Interviewer: How does a small protein grip a pair of helices where little alanines and a proline lie among polar and charged side chains? That is the problem posed by this site on an SDR family NAD(P)-dependent oxidoreductase from Gryllotalpicola.

The target sequence is: MRVALVTGVTSRLRPGFAQARELGKQGYHVIIGSSERGSAELLSAELRAEGLSATPMRLDLGDTAGYTEIAAEVHRRFGRLDALVIEDGRHVKALRAALSPLLDAVPVA

The starting design, a 64-residue minibinder, is: SMEAQIRRFAEGGIRIGRFRRSPEELYEHLMGAFRAFAEEVAPPEKRERYLRRFEELLRERLAA

Predicted structure:
């Protein structure tokens, strides 16, 4: 199953939530990344109630020291990352760089 | 601790990135990835020192 990480999903009003739902409809397992564990849990549960595959993940975009741990956790839990949606982040390039070893395996257009 | 970040980036990157890459491709990929990372998070005056340290670590780990 393809895996997508969507970041900055702090409420259902964020564009990332709509994008996560769309990726779930396309057959992705969607990781809901939020700075708040509670919102990630709630929003991923909403997608699961719709029959989609989703997992919450606390991700603090302001903590760049944690980015390599996020990469390691995605690798450990899912073994792959096929799409990355960064909707709101002060360190977009840094997060993409830390995740890039997972992203370049076999890009799908 | 930037040294700890450098180690985690290199070690994690090798573990994750070696799956479908030759050693040369992995070296080039990780050097590019860490440069992009450092451009955003490292102080400009320390950036080249961090890149040099990262390269040293990669060469050591990929030679083993």
């Amino acid at each position: 199953m393809r895996v997508a990480l969507v970041t900055g999903v702090t409420s259902r009003l964020r564009p990332g939530f709509a994008q996560a739902r769309e990726l779930g409809k396309q057959g992705y397992h969607v990781i809901i990344g939020s700075s708040e564990r509670g919102s990630a849990e709630l929003l991923s549960a909403e997608l699961r109630a719709e029959g989609l595959s989703a997992t919450p993940m606390r991700l603090d975009l302001g903590d760049t020291a944690g980015y390599t741990e996020i990469a390691a956790e995605v690798h450990r839990r899912f073994g792959r990352l096929d799409a990355l949606v960064i909707e709101d982040g002060r360190h977009v390039k840094a997060l993409r760089a830390a995740l890039s070893p997972l992203l370049d395996a076999v890009p799908v257009a | 601790s930037m040294e700890a970040q450098i180690r985690r980036f290199a070690e994690g990157g090798i573990r994750i990135g070696r799956f479908r890459r030759s050693p040369e491709e992995l070296y080039e990929h990780l050097m590019g990835a860490f440069r992009a990372f450092a451009e955003e998070v490292a102080p400009p005056e320390k950036r080249e020192r961090y890149l040099r340290r990262f390269e040293e670590l990669l060469r050591e780990r990929l030679a083993a």

Designer: It has to cover the nonpolar patches while satisfying the polar groups around them, and its first two helices face that task. Every structure and outcome here comes from a prediction, with nothing measured in an assay. Each design is compared with the incumbent, the best so far.

Interviewer: Take the swap R20F. The binder's Arg20, in helix 1, rests against target Ala105.

Designer: The modelled interaction gets weaker, so the starting design stays. Phe20 has no reliable placement to inspect, but this spot may favor a flexible polar side chain over a rigid ring.

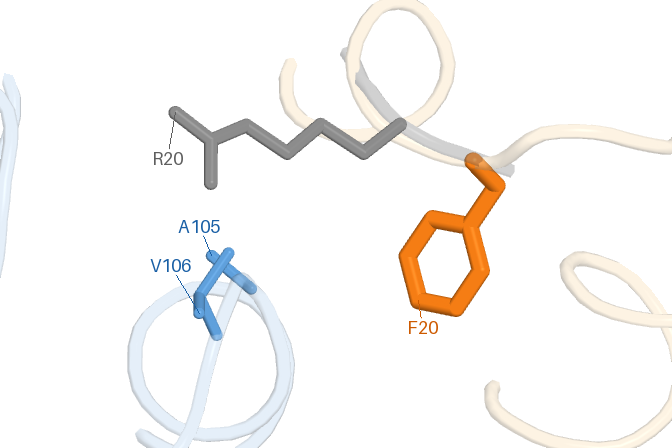
R20F overlaid on the earlier pose near target Ala105 and Val106, with the old side chain gray, the new one orange and target residues blue. These views use one predicted model apiece and draw its polar contacts as dashes; only those that persist from model to model count as bonds in the text.

Interviewer: What about E40D in helix 2? The binder's Glu40 lies against target His91, Lys93 and Ala94, hydrogen bonding to the backbone of the latter two.

Designer: That makes the modelled interaction much stronger, and this design becomes the incumbent. Asp40 keeps the same neighbors and the Ala94 bond, but trades the Lys93 bond for one to His91. Binder Arg21 also gains a bond to the backbone of target Leu103. One methylene shorter, aspartate probably holds its carboxylate at a better distance for this site.

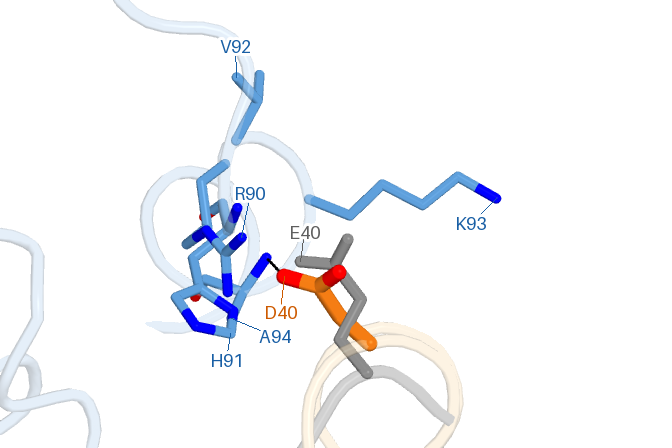
E40D beside target His91, Lys93 and Ala94.

Interviewer: F9V changes a helix 1 residue that contacts target Thr68 and Ala98.

Designer: The modelled interaction is far weaker, and the binder's position becomes uncertain. Valine is probably too short to fill the space the ring occupies between the target's helices.

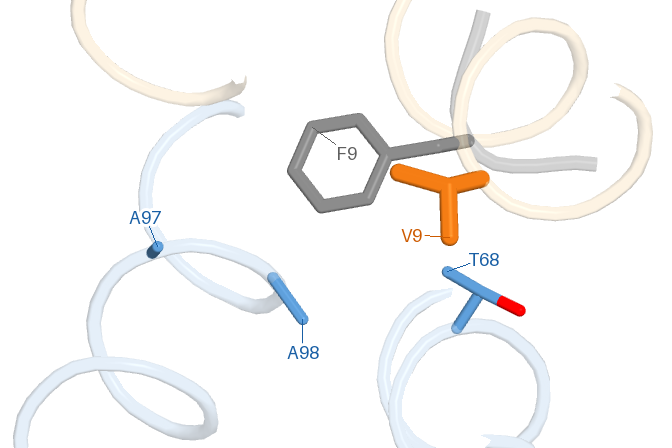
F9V overlaid on the earlier pose, with target Thr68, Ala97 and Ala98.

Interviewer: Suppose A33F and R61E come together. Binder Ala33, in helix 2, grazes target Ala97 and Ser100, while Arg61, in helix 3, makes no lasting contact.

Designer: Together they weaken the modelled interaction greatly, leaving no trustworthy pose. Either the added bulk or the reversed charge could be responsible.

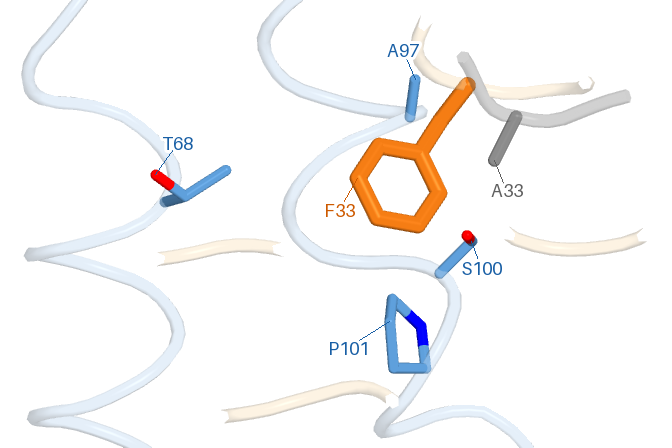
A33F near target Thr68, Ala97, Ser100 and Pro101.

Interviewer: And A33F alone, replacing that same lightly touching alanine?

Designer: Again the modelled interaction is much weaker, with no dependable pose, so the charge reversal isn't needed for the loss. As this incumbent sits, there may be too little room for a ring.

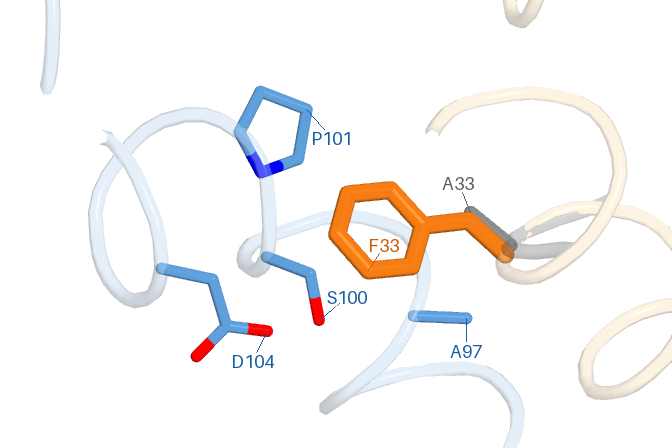
A33F with target Ala97, Ser100, Pro101 and Asp104.

Interviewer: R8G removes a helix 1 side chain that only brushes target Ala65 and Thr68.

Designer: The modelled interaction weakens. Gly8 still skims Thr68, and binder Phe19 and His29 pick up contacts with target His75 and Pro101, respectively. However, the binder's Asp40 loses its bond to His91, and Arg21 its bond to Leu103. Glycine may loosen the helix enough to disturb distant contacts.

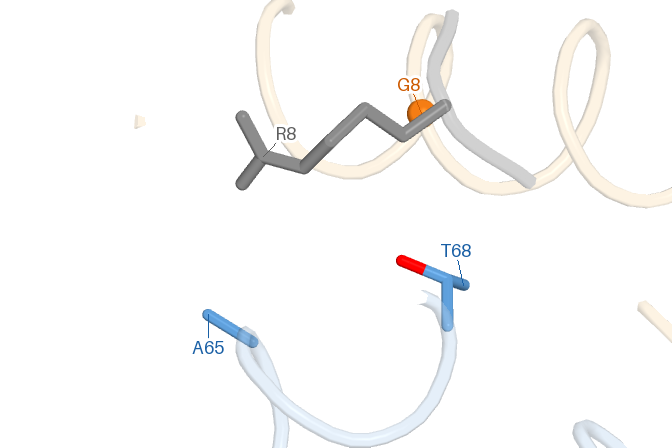
R8G beside target Ala65 and Thr68.

Interviewer: What does A33Q do, where the binder's alanine just reaches target Ala97 and Ser100?

Designer: It leaves the modelled interaction far weaker and the docking unresolved. Since glutamine and phenylalanine both fare poorly on this incumbent, size looks a likelier obstacle than polarity.

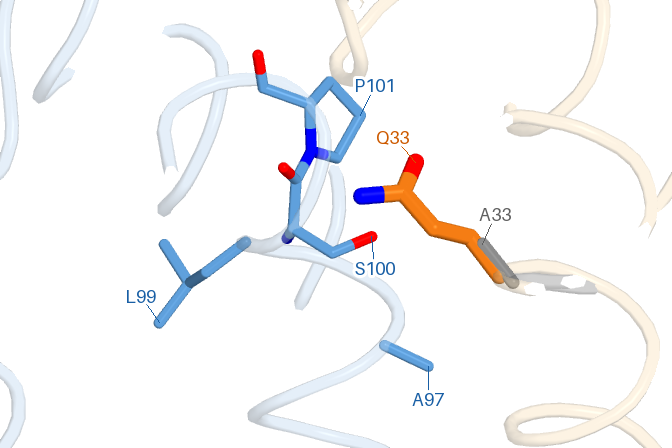
A33Q overlaid on the earlier pose, with target Ala97, Ser100 and Pro101.

Interviewer: F19L alters a helix 1 residue with no consistent target contact.

Designer: The modelled interaction weakens sharply, and no clear pose emerges. The contacts don't explain this, though the ring might support the binder's own fold.

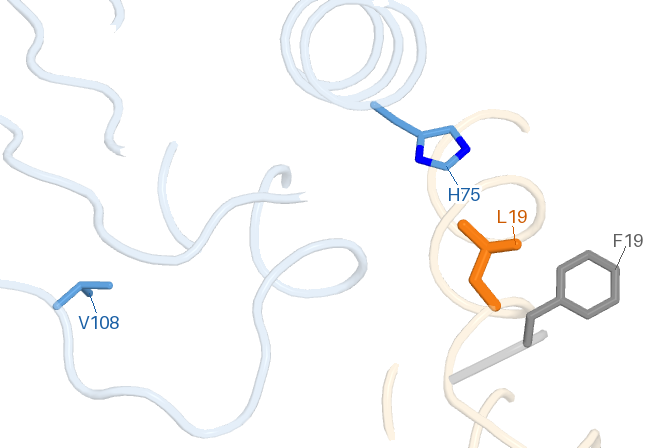
F19L near target His75 and Val108.

Interviewer: Early in helix 1, binder Gln5 touches target Ala65. How does Q5I fare?

Designer: The modelled interaction gets stronger, so the new incumbent carries Ile5 along with Asp40. Ile5 meets the same alanine, and a hydrocarbon side chain probably suits that methyl group better than an amide does.

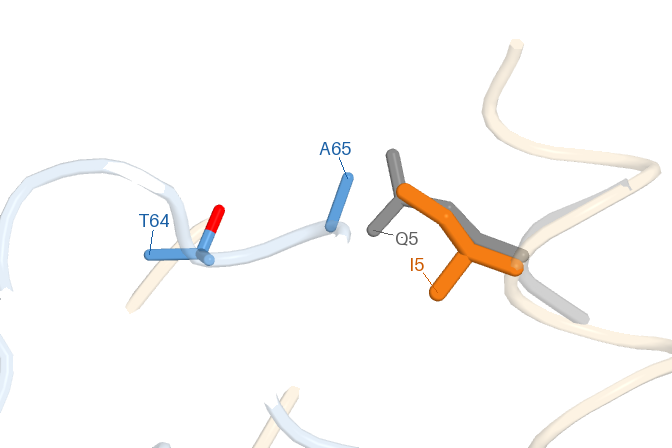
Q5I beside target Thr64 and Ala65.

Interviewer: Consider G12V with A33F. The binder's Gly12, in helix 1, has no regular partner, and Ala33 has only its glancing contacts.

Designer: This pair strengthens the modelled interaction, and both swaps join the incumbent. Val12 settles against target Thr68 and Ala72, while Phe33 covers Ser100, Pro101 and Asp104. Other contacts shift too: binder Arg8 now leans on target Thr68 and Arg15 on His75, while Phe9 leaves Thr68 and Ile16 leaves Ala71.

Interviewer: Why would Phe33 be tolerated now?

Designer: Perhaps valine fills a gap and reseats the binder, making room for the ring. But Ile5 has also arrived since the earlier A33F designs, and G12V never appears alone, so no single swap earns the credit.

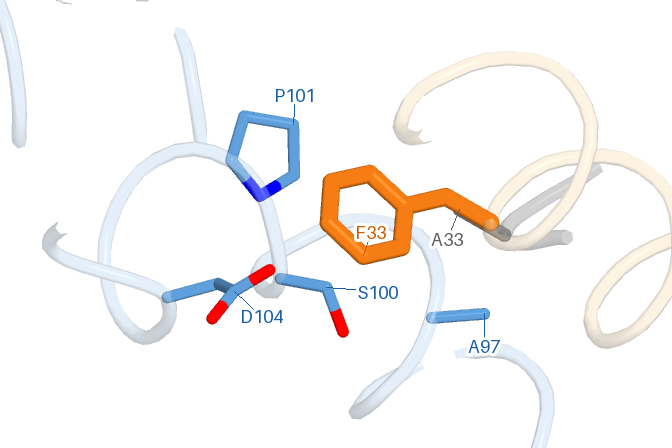
A33F facing target Ala97, Ser100, Pro101 and Asp104.

Interviewer: I16L exchanges isomers in helix 1, where binder Ile16 contacts target His75, Pro101 and Leu102.

Designer: The modelled interaction comes out much weaker. Leu16 keeps those partners, but binder Arg15 loses target His75, and Asp40 regains its bond to the Lys93 backbone. Leucine branches farther from the main chain, which may spoil a close fit despite the unchanged neighbors.

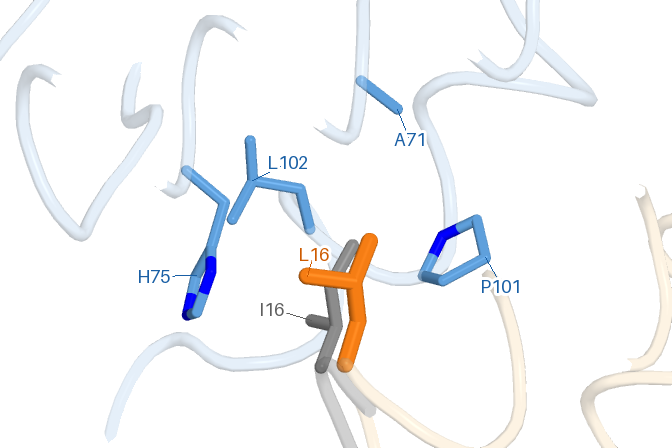
I16L among target Ala71, His75, Pro101 and Leu102.

Interviewer: What if that swap, at the same His75 and Pro101 patch, comes with H29F? Binder His29, in helix 2, only grazes target Asp104.

Designer: The modelled interaction is again far weaker than the incumbent's, now without a credible pose. Phe29 offers no rescue, and its own effect is unclear because I16L is already costly alone.

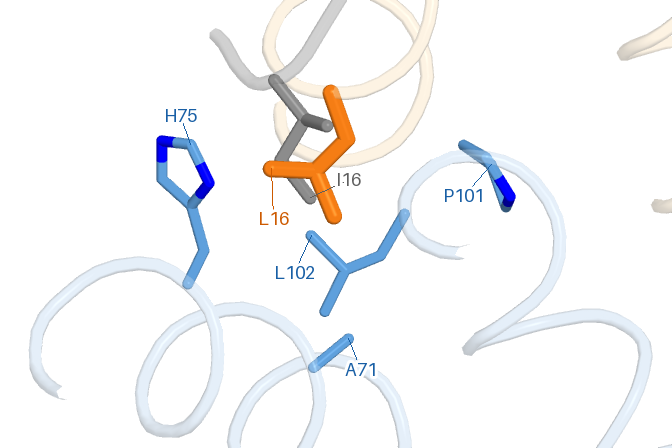
I16L with target Ala71, His75, Pro101 and Leu102.

Interviewer: R15Y replaces the helix 1 arginine that lies against target His75.

Designer: A large weakening of the modelled interaction follows, and the binder cannot be placed with confidence. Arginine can bend to lie along a histidine ring, which the stiffer tyrosine may be unable to do here.

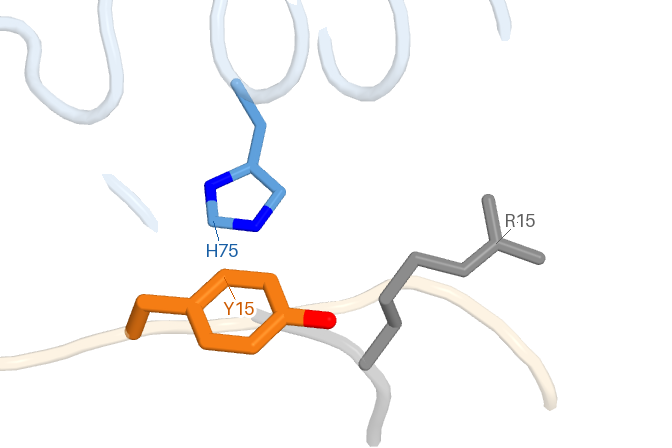
R15Y overlaid on the earlier pose beside target His75.

Interviewer: How about I16Q with E39V? Binder Ile16 sits against target His75, Pro101 and Leu102, while Glu39, in helix 2, has no persistent contact.

Designer: The modelled interaction gets much weaker, and the pose is in doubt. An amide would plausibly be a poor match for proline and leucine, but E39V could contribute too.

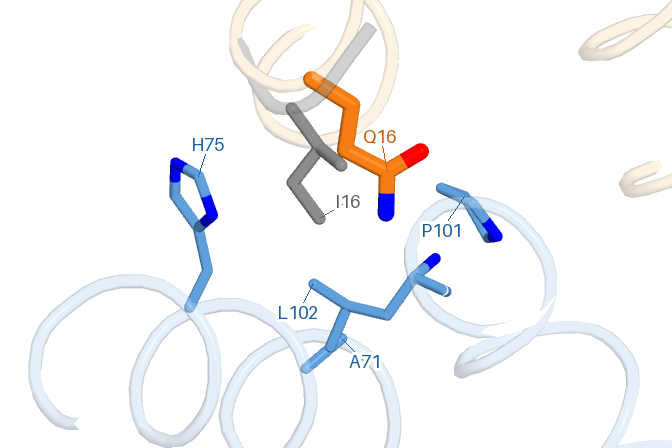
I16Q overlaid on the earlier pose, with target Ala71, His75, Pro101 and Leu102.

Interviewer: In the incumbent, binder Phe9 rests on target Ala98. What happens with F9L?

Designer: It greatly weakens the modelled interaction. Leu9 reaches both Ala98 and Thr68, yet binder Arg8, Val12 and Phe37 lose target Glu69, Thr68 and Tyr67, respectively. Taken with the valine result, this suggests that the ring's bulk helps seat the surrounding residues.

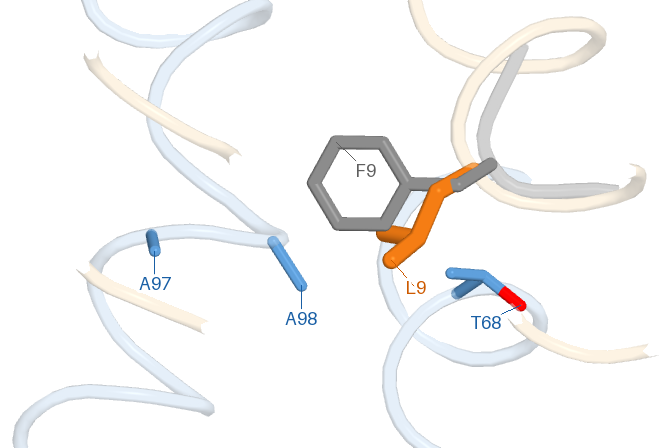
F9L near target Thr68, Ala97 and Ala98.

Interviewer: R21I is in the binder's loop after helix 1, where Arg21 now hydrogen bonds to the backbone of target Asp104.

Designer: The modelled interaction becomes far weaker, with no settled arrangement. Isoleucine's side chain cannot donate a hydrogen bond, so a polar anchor is probably lost.

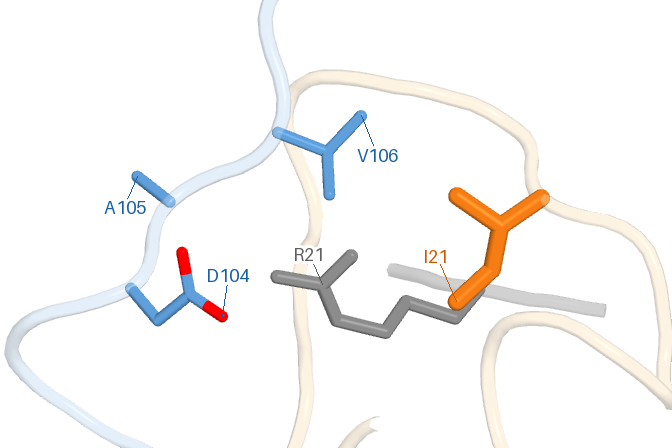
R21I overlaid on the earlier pose, with target Asp104, Ala105 and Val106.

Interviewer: F33V and F37E both alter helix 2. Binder Phe33 covers target Ser100, Pro101 and Asp104, and Phe37 meets Tyr67 and Ala94.

Designer: With both swaps the modelled interaction is much weaker, and the docking is unreliable. Removing the rings probably strips away nonpolar coverage while putting a charge in an unsuitable spot, though the two effects can't be separated.

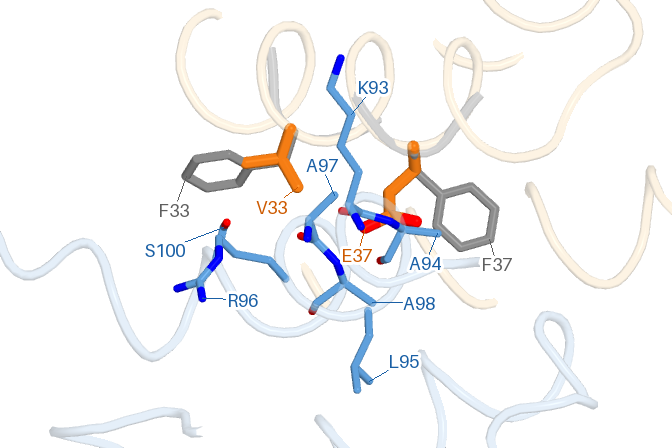
F33V and F37E overlaid on the earlier pose, with target Lys93, Ala94, Ala97, Ala98 and Ser100.

Interviewer: Which design is best overall?

Designer: The one carrying Q5I, G12V, A33F and E40D. Its modelled interaction is far stronger than the starting design's, and its interface is predicted with confidence.

Its sequence is: SMEAIIRRFAEVGIRIGRFRRSPEELYEHLMGFFRAFAEDVAPPEKRERYLRRFEELLRERLAA

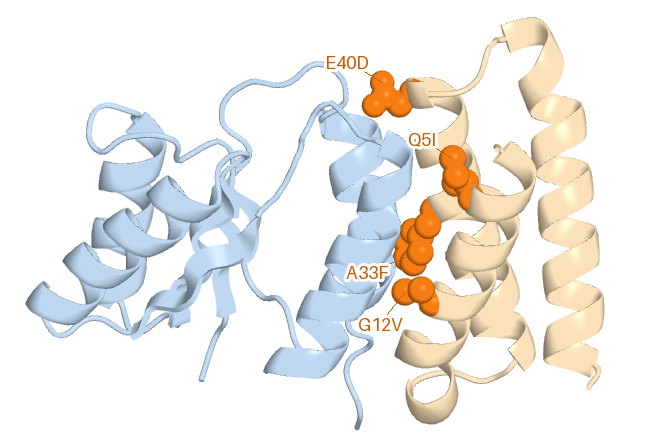
The final complex, with the target pale blue, the binder pale orange and the side chains that differ from the start as orange spheres.

Interviewer: What does this target want from a binder?

Designer: The predictions favor a closely fitted nonpolar center. Binder helix 1 supplies Ile5 against target Ala65, the Phe9 ring over Ala98, Val12 against Thr68 and Ala72, and the beta-branched Ile16 against His75, Pro101 and Leu102. Helix 2 adds Phe37 at target Tyr67 and Ala94, and Val41 at Thr64 and His91. Phe33 suits the Pro101 patch, but is favored only in the company of Ile5 and Val12.

Around that center, they favor polar side chains with the appropriate reach. The binder's short Asp40 fits beside target His91 and bonds to the Ala94 backbone. Its Arg8 forms a salt bridge with target Glu69, Arg15 lies along His75, and Arg20 and Arg21 bond to the backbone of Gly79 and Asp104, respectively.

They argue against shrinking the binder's Phe9 or Phe19, exchanging Ile16 even for leucine, enlarging position 33 without the accompanying swaps, putting glycine at position 8, or replacing Arg15, Arg20 or Arg21 with aromatic or greasy side chains like those tried here.